Mutating a nanobody against a RovC-like DNA binding domain

The target was a T6SS transcription factor RovC-like DNA binding domain-containing protein from Alphaproteobacteria, modelled with this sequence: MGHSTPQFLDEPPQGQKLTSYDREHMTLYLRLLDADRDGADWREAVQILFGLNPDLDPEKCRQIHHTHLARAKWMTEHGYRELLRKDKSH

The starting binder was a nanobody of 121 residues: DVQLVESGGGLVQPGGSLRLSCAASGFTINDAVMGWFRQAPGKEREFIGAILVRLNHIYYEVSEKGRFTISRDNSKNTLYLQMNSLRPEDTAVYYCAAYILLPNYPNDPYWGQGTLVTVSS

This is the structural model for those sequences.
């Protein structure tokens, strides 16, 4: 871990397995899911959760919101199952 | 400190039912993926099922065939496993596990100490 990474990427790394980005952003994913369930406006969500101003670059802010919410939903269907399962005995 | 305490195990006859409890402290279960496992003597630990508590999204391992039901009570910070139609092969130590989805917690599950279920005539 010799290099810093941006706080938020434009899009979470995609794939069929959990990534280090996913693990570092679990709280963000949970909050995105809560906001989506509550019907929150994406502009408010991106301001509150990402600290971005959607008026300055609305297309990018919309992309960031959309891609991170999509990854959060993927977590509910596929990703969280991997968090508890191990091959080794205790 | 995070702690998971299973209870409700004991001796039950074949065909009987038990409800296991897992009382959590040191975190809110709504922030976790919670699950049940079991381990019979001389066997590997077996996954039973899991719940993403915030969304009440429950996944069961196929081998359970509908006899076991996971539920929770957020107000008591407690996870449950309802076991019906018990058979001698269900005899095992049953474990509760939690993976906490907050950044200041480890990237490994926490485990309870287990509660013994014995199904015998």
């Amino acid at each position: 871990m010799g290099h810093s990474t941006p706080q938020f990427l434009d899009e979470p790394p995609q794939g069929q397995k959990l990534t280090s980005y996913d693990r570092e952003h679990m709280t963000l994913y949970l909050r995105l899911l809560d906001a989506d369930r509550d019907g929150a406006d994406w502009r408010e969500a991106v301001q509150i959760l990402f600290g971005l101003n959607p008026d300055l670059d609305p297309e990018k802010c919309r992309q960031i919101h959309h891609t991170h919410l999509a990854r959060a939903k993927w977590m509910t269907e596929h990703g969280y199952r991997e968090l508890l399962r191990k091959d080794k005995s205790h | 400190d995070v702690q998971l305490v299973e209870s409700g195990g004991g001796l039950v006859q074949p065909g009987g039912s038990l409800r296991l409890s897992c009382a959590a402290s040191g975190f809110t279960i709504n922030d976790a993926v919670m699950g049940w496992f079991r381990q019979a003597p001389g066997k590997e630990r077996e996954f039973i099922g899991a719940i993403l508590v915030r969304l009440n999204h429950i996944y069961y391992e196929v081998s359970e065939k509908g006899r076991f039901t996971i539920s929770r009570d957020n107000s008591k910070n407690t996870l449950y496993l309802q076991m019906n139609s018990l058979r001698p092969e269900d005899t095992a130590v049953y474990y509760c596990a939690a993976y906490i989805l907050l950044p200041n917690y480890p990237n490994d599950p926490y485990w309870g100490q287990g509660t013994l279920v014995t199904v015998s005539s």

The site was mostly helical. With each chain numbered sequentially, target Y80, L83 and L84 offered a hydrophobic surface to all three nanobody CDR loops and part of the framework. Target M26 and L30 met CDR3, while target D34 and K86 formed salt bridges with the binder. Every structure here was computed, and every effect on binding came from calculation rather than experiment. Each candidate was compared with the parent sequence, meaning the best nanobody up to that point.

Y99F, in CDR3, was predicted to be neutral, and the parent sequence stayed. Either ring packed against target L83, suggesting that the tyrosine hydroxyl added little.

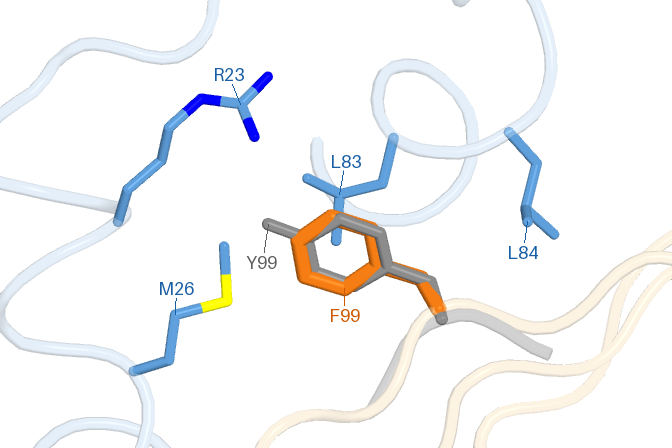
Y99F is shown with target R23, M26, L83 and L84, with the old side chain gray, the new one orange and the target residues blue. Each close-up shows one of several predicted models, with close polar atoms joined by dashes; some don't hold up in repeat predictions, and the text doesn't count them.

Y99R+L101W was disfavored by the calculation. These CDR3 positions had covered target L83, M26 and L30, and the candidate could not be placed reliably. A charge or a bulky ring may have suited that hydrophobic patch poorly.

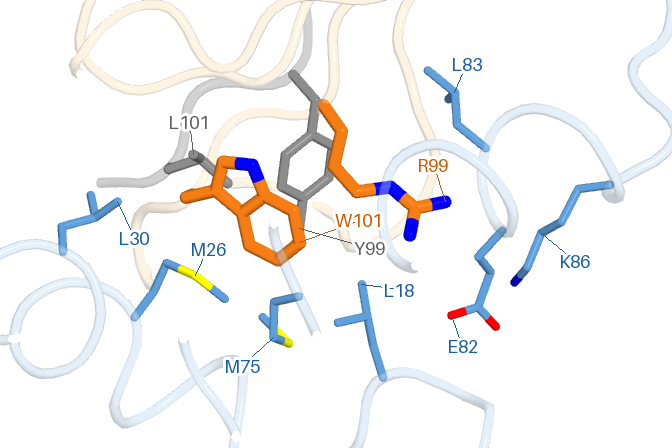
Y99R+L101W is shown near target M26, L30 and L83.

R54H+Y59H, in CDR2, left predicted binding about the same and was not kept. H54 still touched target L30 but lacked the arginine's salt bridge to target D34. Where Y59 had packed against target R81, H59 hydrogen-bonded to it and leaned on target Y80, perhaps offsetting that loss.

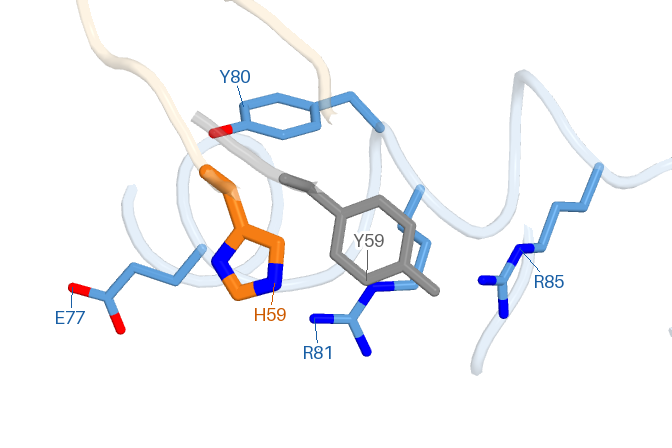
Y59H is shown beside target E77, Y80, R81 and R85.

N107Q+P109F was a poorer predicted binder. In the parent's CDR3, N107 had grazed target R23 and P109 had rested on target L84. Replacing a rigid proline might have disturbed the loop, but no dependable model of the complex emerged.

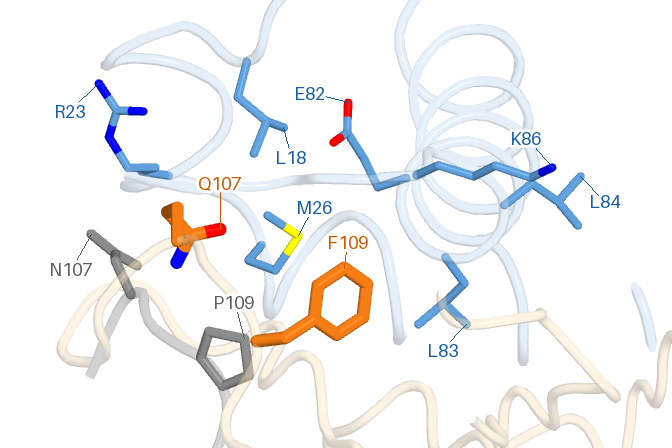
N107Q+P109F is shown near target R23, L84 and K86.

M34H+L102M made no appreciable difference to computed binding and was set aside. CDR1 position 34 only brushed target L84 with either residue, and CDR3 position 102 lost a marginal contact with target T27. Neither side chain seemed central to the interface.

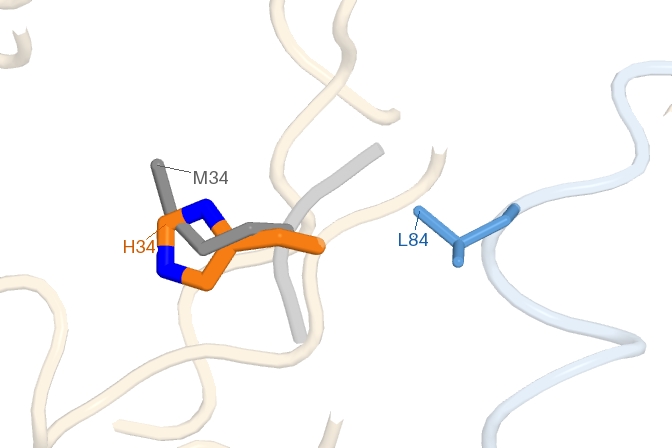
M34H is shown with target L84.

H57N, in CDR2, was predicted to strengthen binding and entered the parent sequence. Asparagine kept the hydrogen bond to the backbone of target T76 and the packing on target Y80, while giving up packing on the former and a backbone hydrogen bond to the latter. The smaller polar group may have fitted more easily, though the contacts alone did not explain the gain.

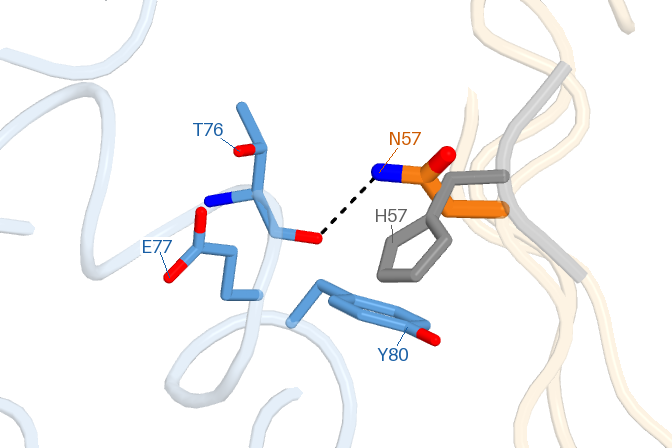
H57N is shown beside target T76, E77 and Y80.

L101V+D108E, in CDR3, was computed to be unfavorable. Valine still reached target M26, but packing on target L30 and a backbone hydrogen bond to target T27 disappeared. E108 did not keep the salt bridge to target K86 despite its unchanged charge, a reminder that ion pairs also depend on geometry. Either mutation could have been responsible.

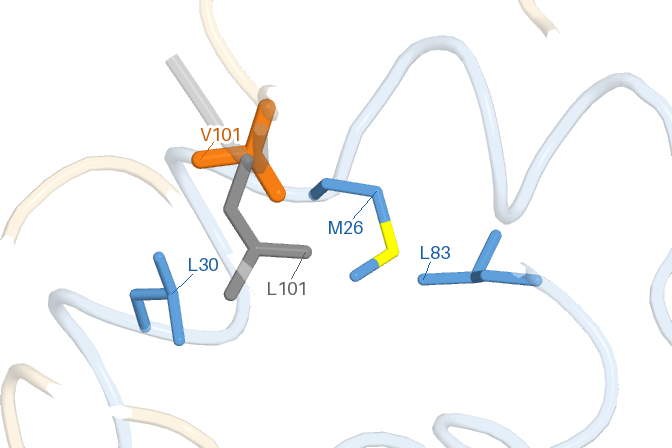
L101V is shown with target M26, L30 and L83.

M34Y+I58V was predicted to weaken binding. Neither position made more than a glancing contact before or after, yet binder V33 lost its packing on target L83, and binder N57 and Y59 lost theirs on target Y80. The mutations may have acted indirectly, by shifting CDR1 and CDR2.

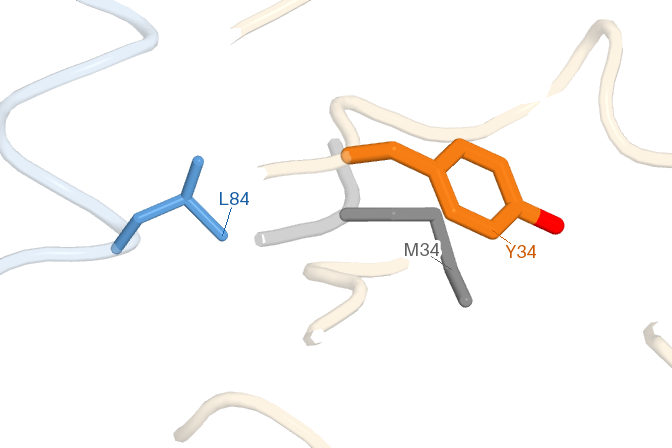
M34Y is shown with target L84.

The calculation disfavored L55I+P109G. In CDR2, leucine had packed against target T76, whereas isoleucine only skimmed that area. In CDR3, glycine gave up the proline's contact with target L84. Altered branching and a looser backbone could each have spoiled the fit.

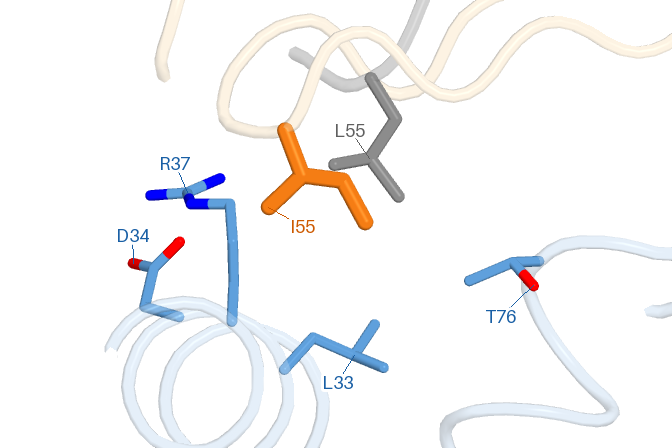
L55I is shown among target L33, D34, R37 and T76.

I58L+Y59P was predicted to be deleterious. L58 gained packing on target T76, but proline lost the tyrosine's hold on target Y80 and R81. Binder N57 also lost its hydrogen bond to target T76 and its packing on target Y80, so proline may have distorted this stretch of CDR2.

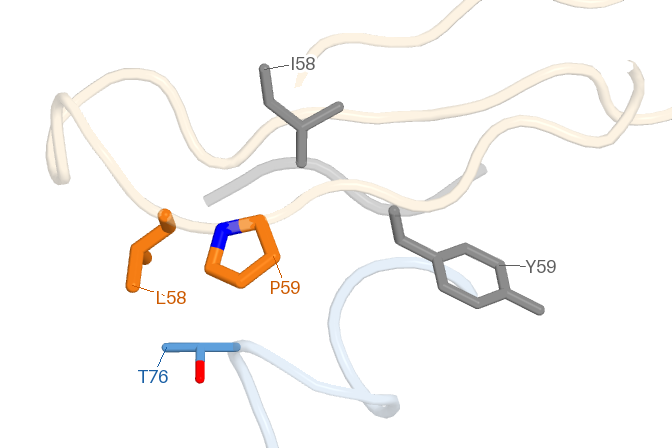
I58L+Y59P is shown near target T76, with the old binder laid onto the new pose.

R54S gave a poorer predicted binder. Arginine had lain against target L30 and paired with target D34, while the short serine made no lasting contact, and neighboring CDR2 residues lost their contacts with target T76. Since the earlier H54 candidate had been tolerated without the salt bridge, reach and packing may have mattered as much as charge.

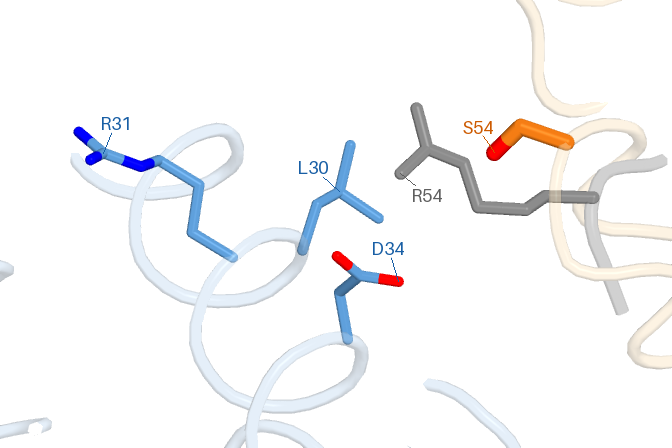
R54S is shown with target L30, R31 and D34.

L52R+L55W was strongly disfavored by the calculation. Both CDR2 leucines had touched target T76, and binder L52 also met target Y80. The candidate had no trustworthy binding orientation, possibly because larger side chains, one of them charged, crowded this surface.

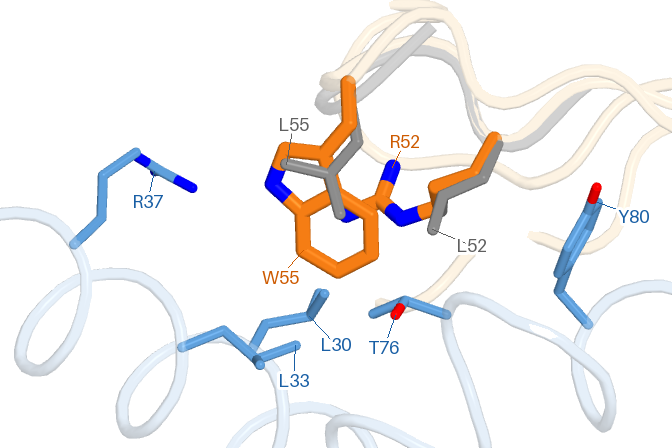
L52R+L55W is shown near target L30, L33, T76 and Y80, with the variant laid onto the earlier design's pose.

G35W+Y59Q was predicted to weaken binding greatly, and its placement was uncertain. G35 in CDR1 had sat just within reach of target L84, where tryptophan may have lacked room. Glutamine also removed the ring that had packed against target Y80 and R81, so the cause could not be isolated.

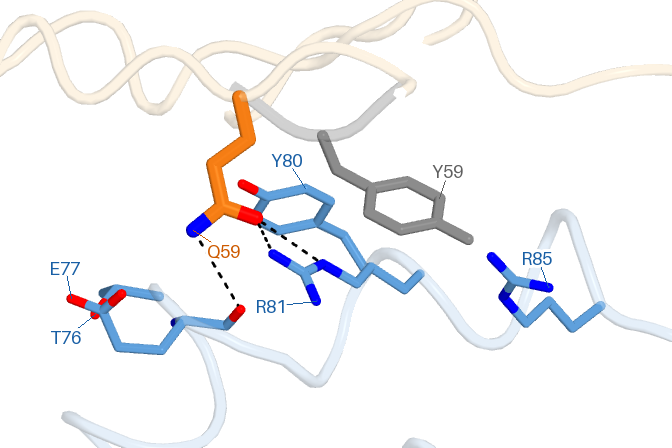
Y59Q is shown near target T76, Y80 and R81.

V33I+Y99R was a far poorer predicted binder. V33 in CDR1 had nestled among target Y80, L83 and L84, with binder Y99 also against target L83. Neither candidate containing R99 yielded a reliable complex, hinting that charge was unwelcome there, although it was never tested alone.

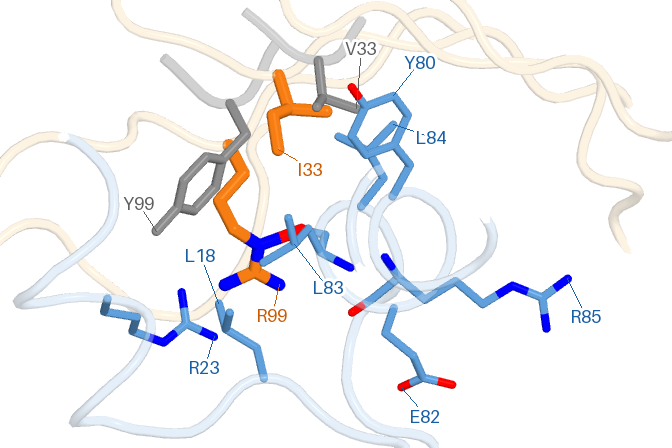
V33I+Y99R is shown near target R23, Y80, L83 and L84.

Y99F+N107T was favored by the calculation, and both mutations were carried forward. F99 kept target L83 and added target R23 and M26. T107 kept target R23, gave up a backbone hydrogen bond to target K86 and gained packing on target E24. Binder I58 also formed a backbone hydrogen bond to target Y80. Because Y99F alone had been neutral in an earlier parent, the gain probably involved threonine or the combination.

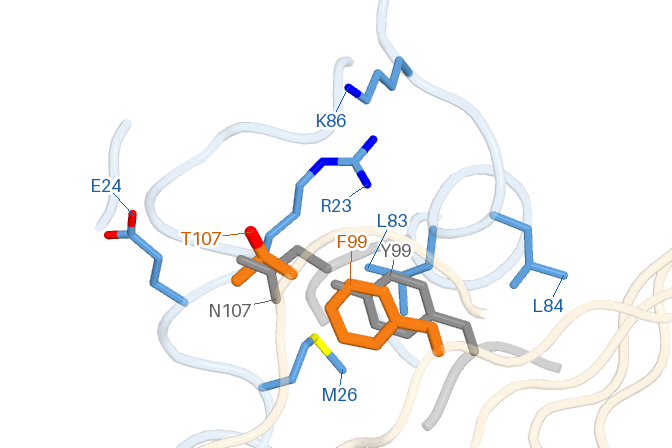
Y99F+N107T is shown with target R23, E24, M26 and L83.

V33I+I58V was computed to be highly unfavorable. Position 33 traded target L83 for target Y80 while keeping target L84. Position 58 lost its backbone hydrogen bond to target Y80, and binder N57 lost its bond to target T76. Both candidates containing I33 fared very badly, suggesting little room for an extra carbon, though each carried a second mutation.

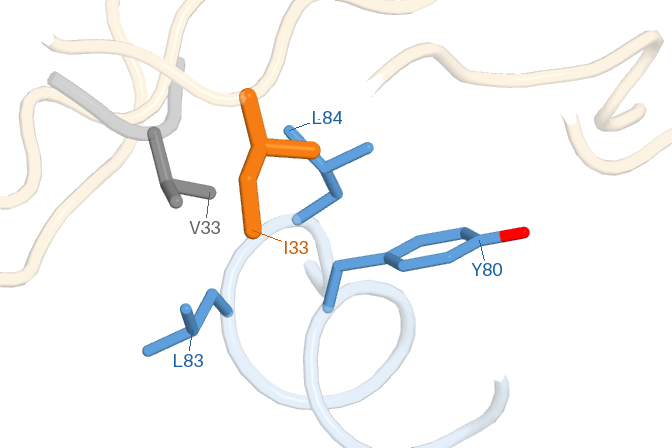
V33I is shown among target Y80, L83 and L84.

A50D, in CDR2, was predicted to be deleterious. Alanine had lightly touched target Y80 and L84. Aspartate packed against target Y80, but binder I58 and Y59 lost their contacts with that residue, and binder F99 lost target M26. A carboxylate is costly to strip of water, which may explain its poor fit beside this hydrophobic surface.

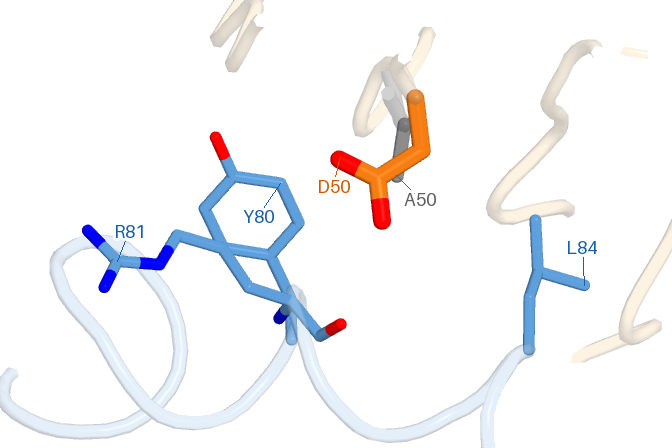
A50D is shown beside target Y80, R81 and L84.

L101A+T107H was a better predicted binder and became the parent sequence. Alanine let go of target L30 but retained target M26 and the backbone hydrogen bond to target T27, which the V101 candidate had lost. Histidine, like threonine, packed against target R23 and E24. Elsewhere, binder F47 and A50 gained target Y80, and binder L55 moved from target T76 to target L33. With no new partners at the mutated positions, the benefit may have come from this wider resettling, and neither mutation could be credited alone.

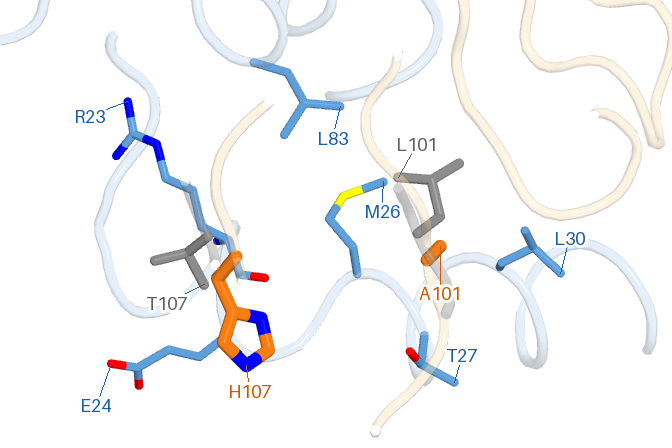
L101A+T107H is shown with target R23, E24, M26, T27 and L30.

That candidate was the best overall. It differed from the start by H57N+Y99F+L101A+N107H and was a far better predicted binder, with a confidently modelled interface. Its sequence was: DVQLVESGGGLVQPGGSLRLSCAASGFTINDAVMGWFRQAPGKEREFIGAILVRLNNIYYEVSEKGRFTISRDNSKNTLYLQMNSLRPEDTAVYYCAAFIALPNYPHDPYWGQGTLVTVSS

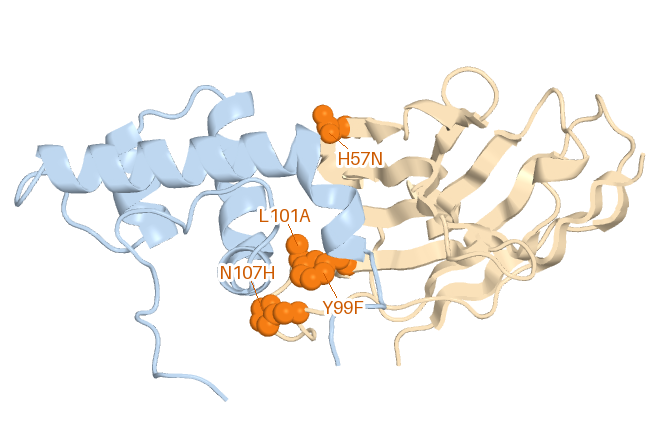
The final complex is shown with the target pale blue, the binder pale orange and the side chains that differ from the start as orange spheres.

Taken together, the predictions favored a close, largely nonpolar cover over target Y80, L83 and L84. The binder supplied it with small side chains at V33 and A50, aromatic rings at F37, F47, Y59 and F99, and packing from L52 and P109. Around that core they favored a long residue at binder position 54, reaching target L30 and D34, and a compact polar asparagine at 57, which in the final model packed on target T76 and hydrogen-bonded to target Y80. In CDR3 they favored alanine at 101, its backbone bonded to target T27, together with histidine at 107 against target R23 and E24.

The predictions argued directly against aspartate at binder position 50 and serine at 54. Less certainly, since these mutations came in pairs, they argued against arginine at 52 or 99, added bulk at 33, 35, 55 or 101, valine at 58, proline at 59 and replacing the proline at 109.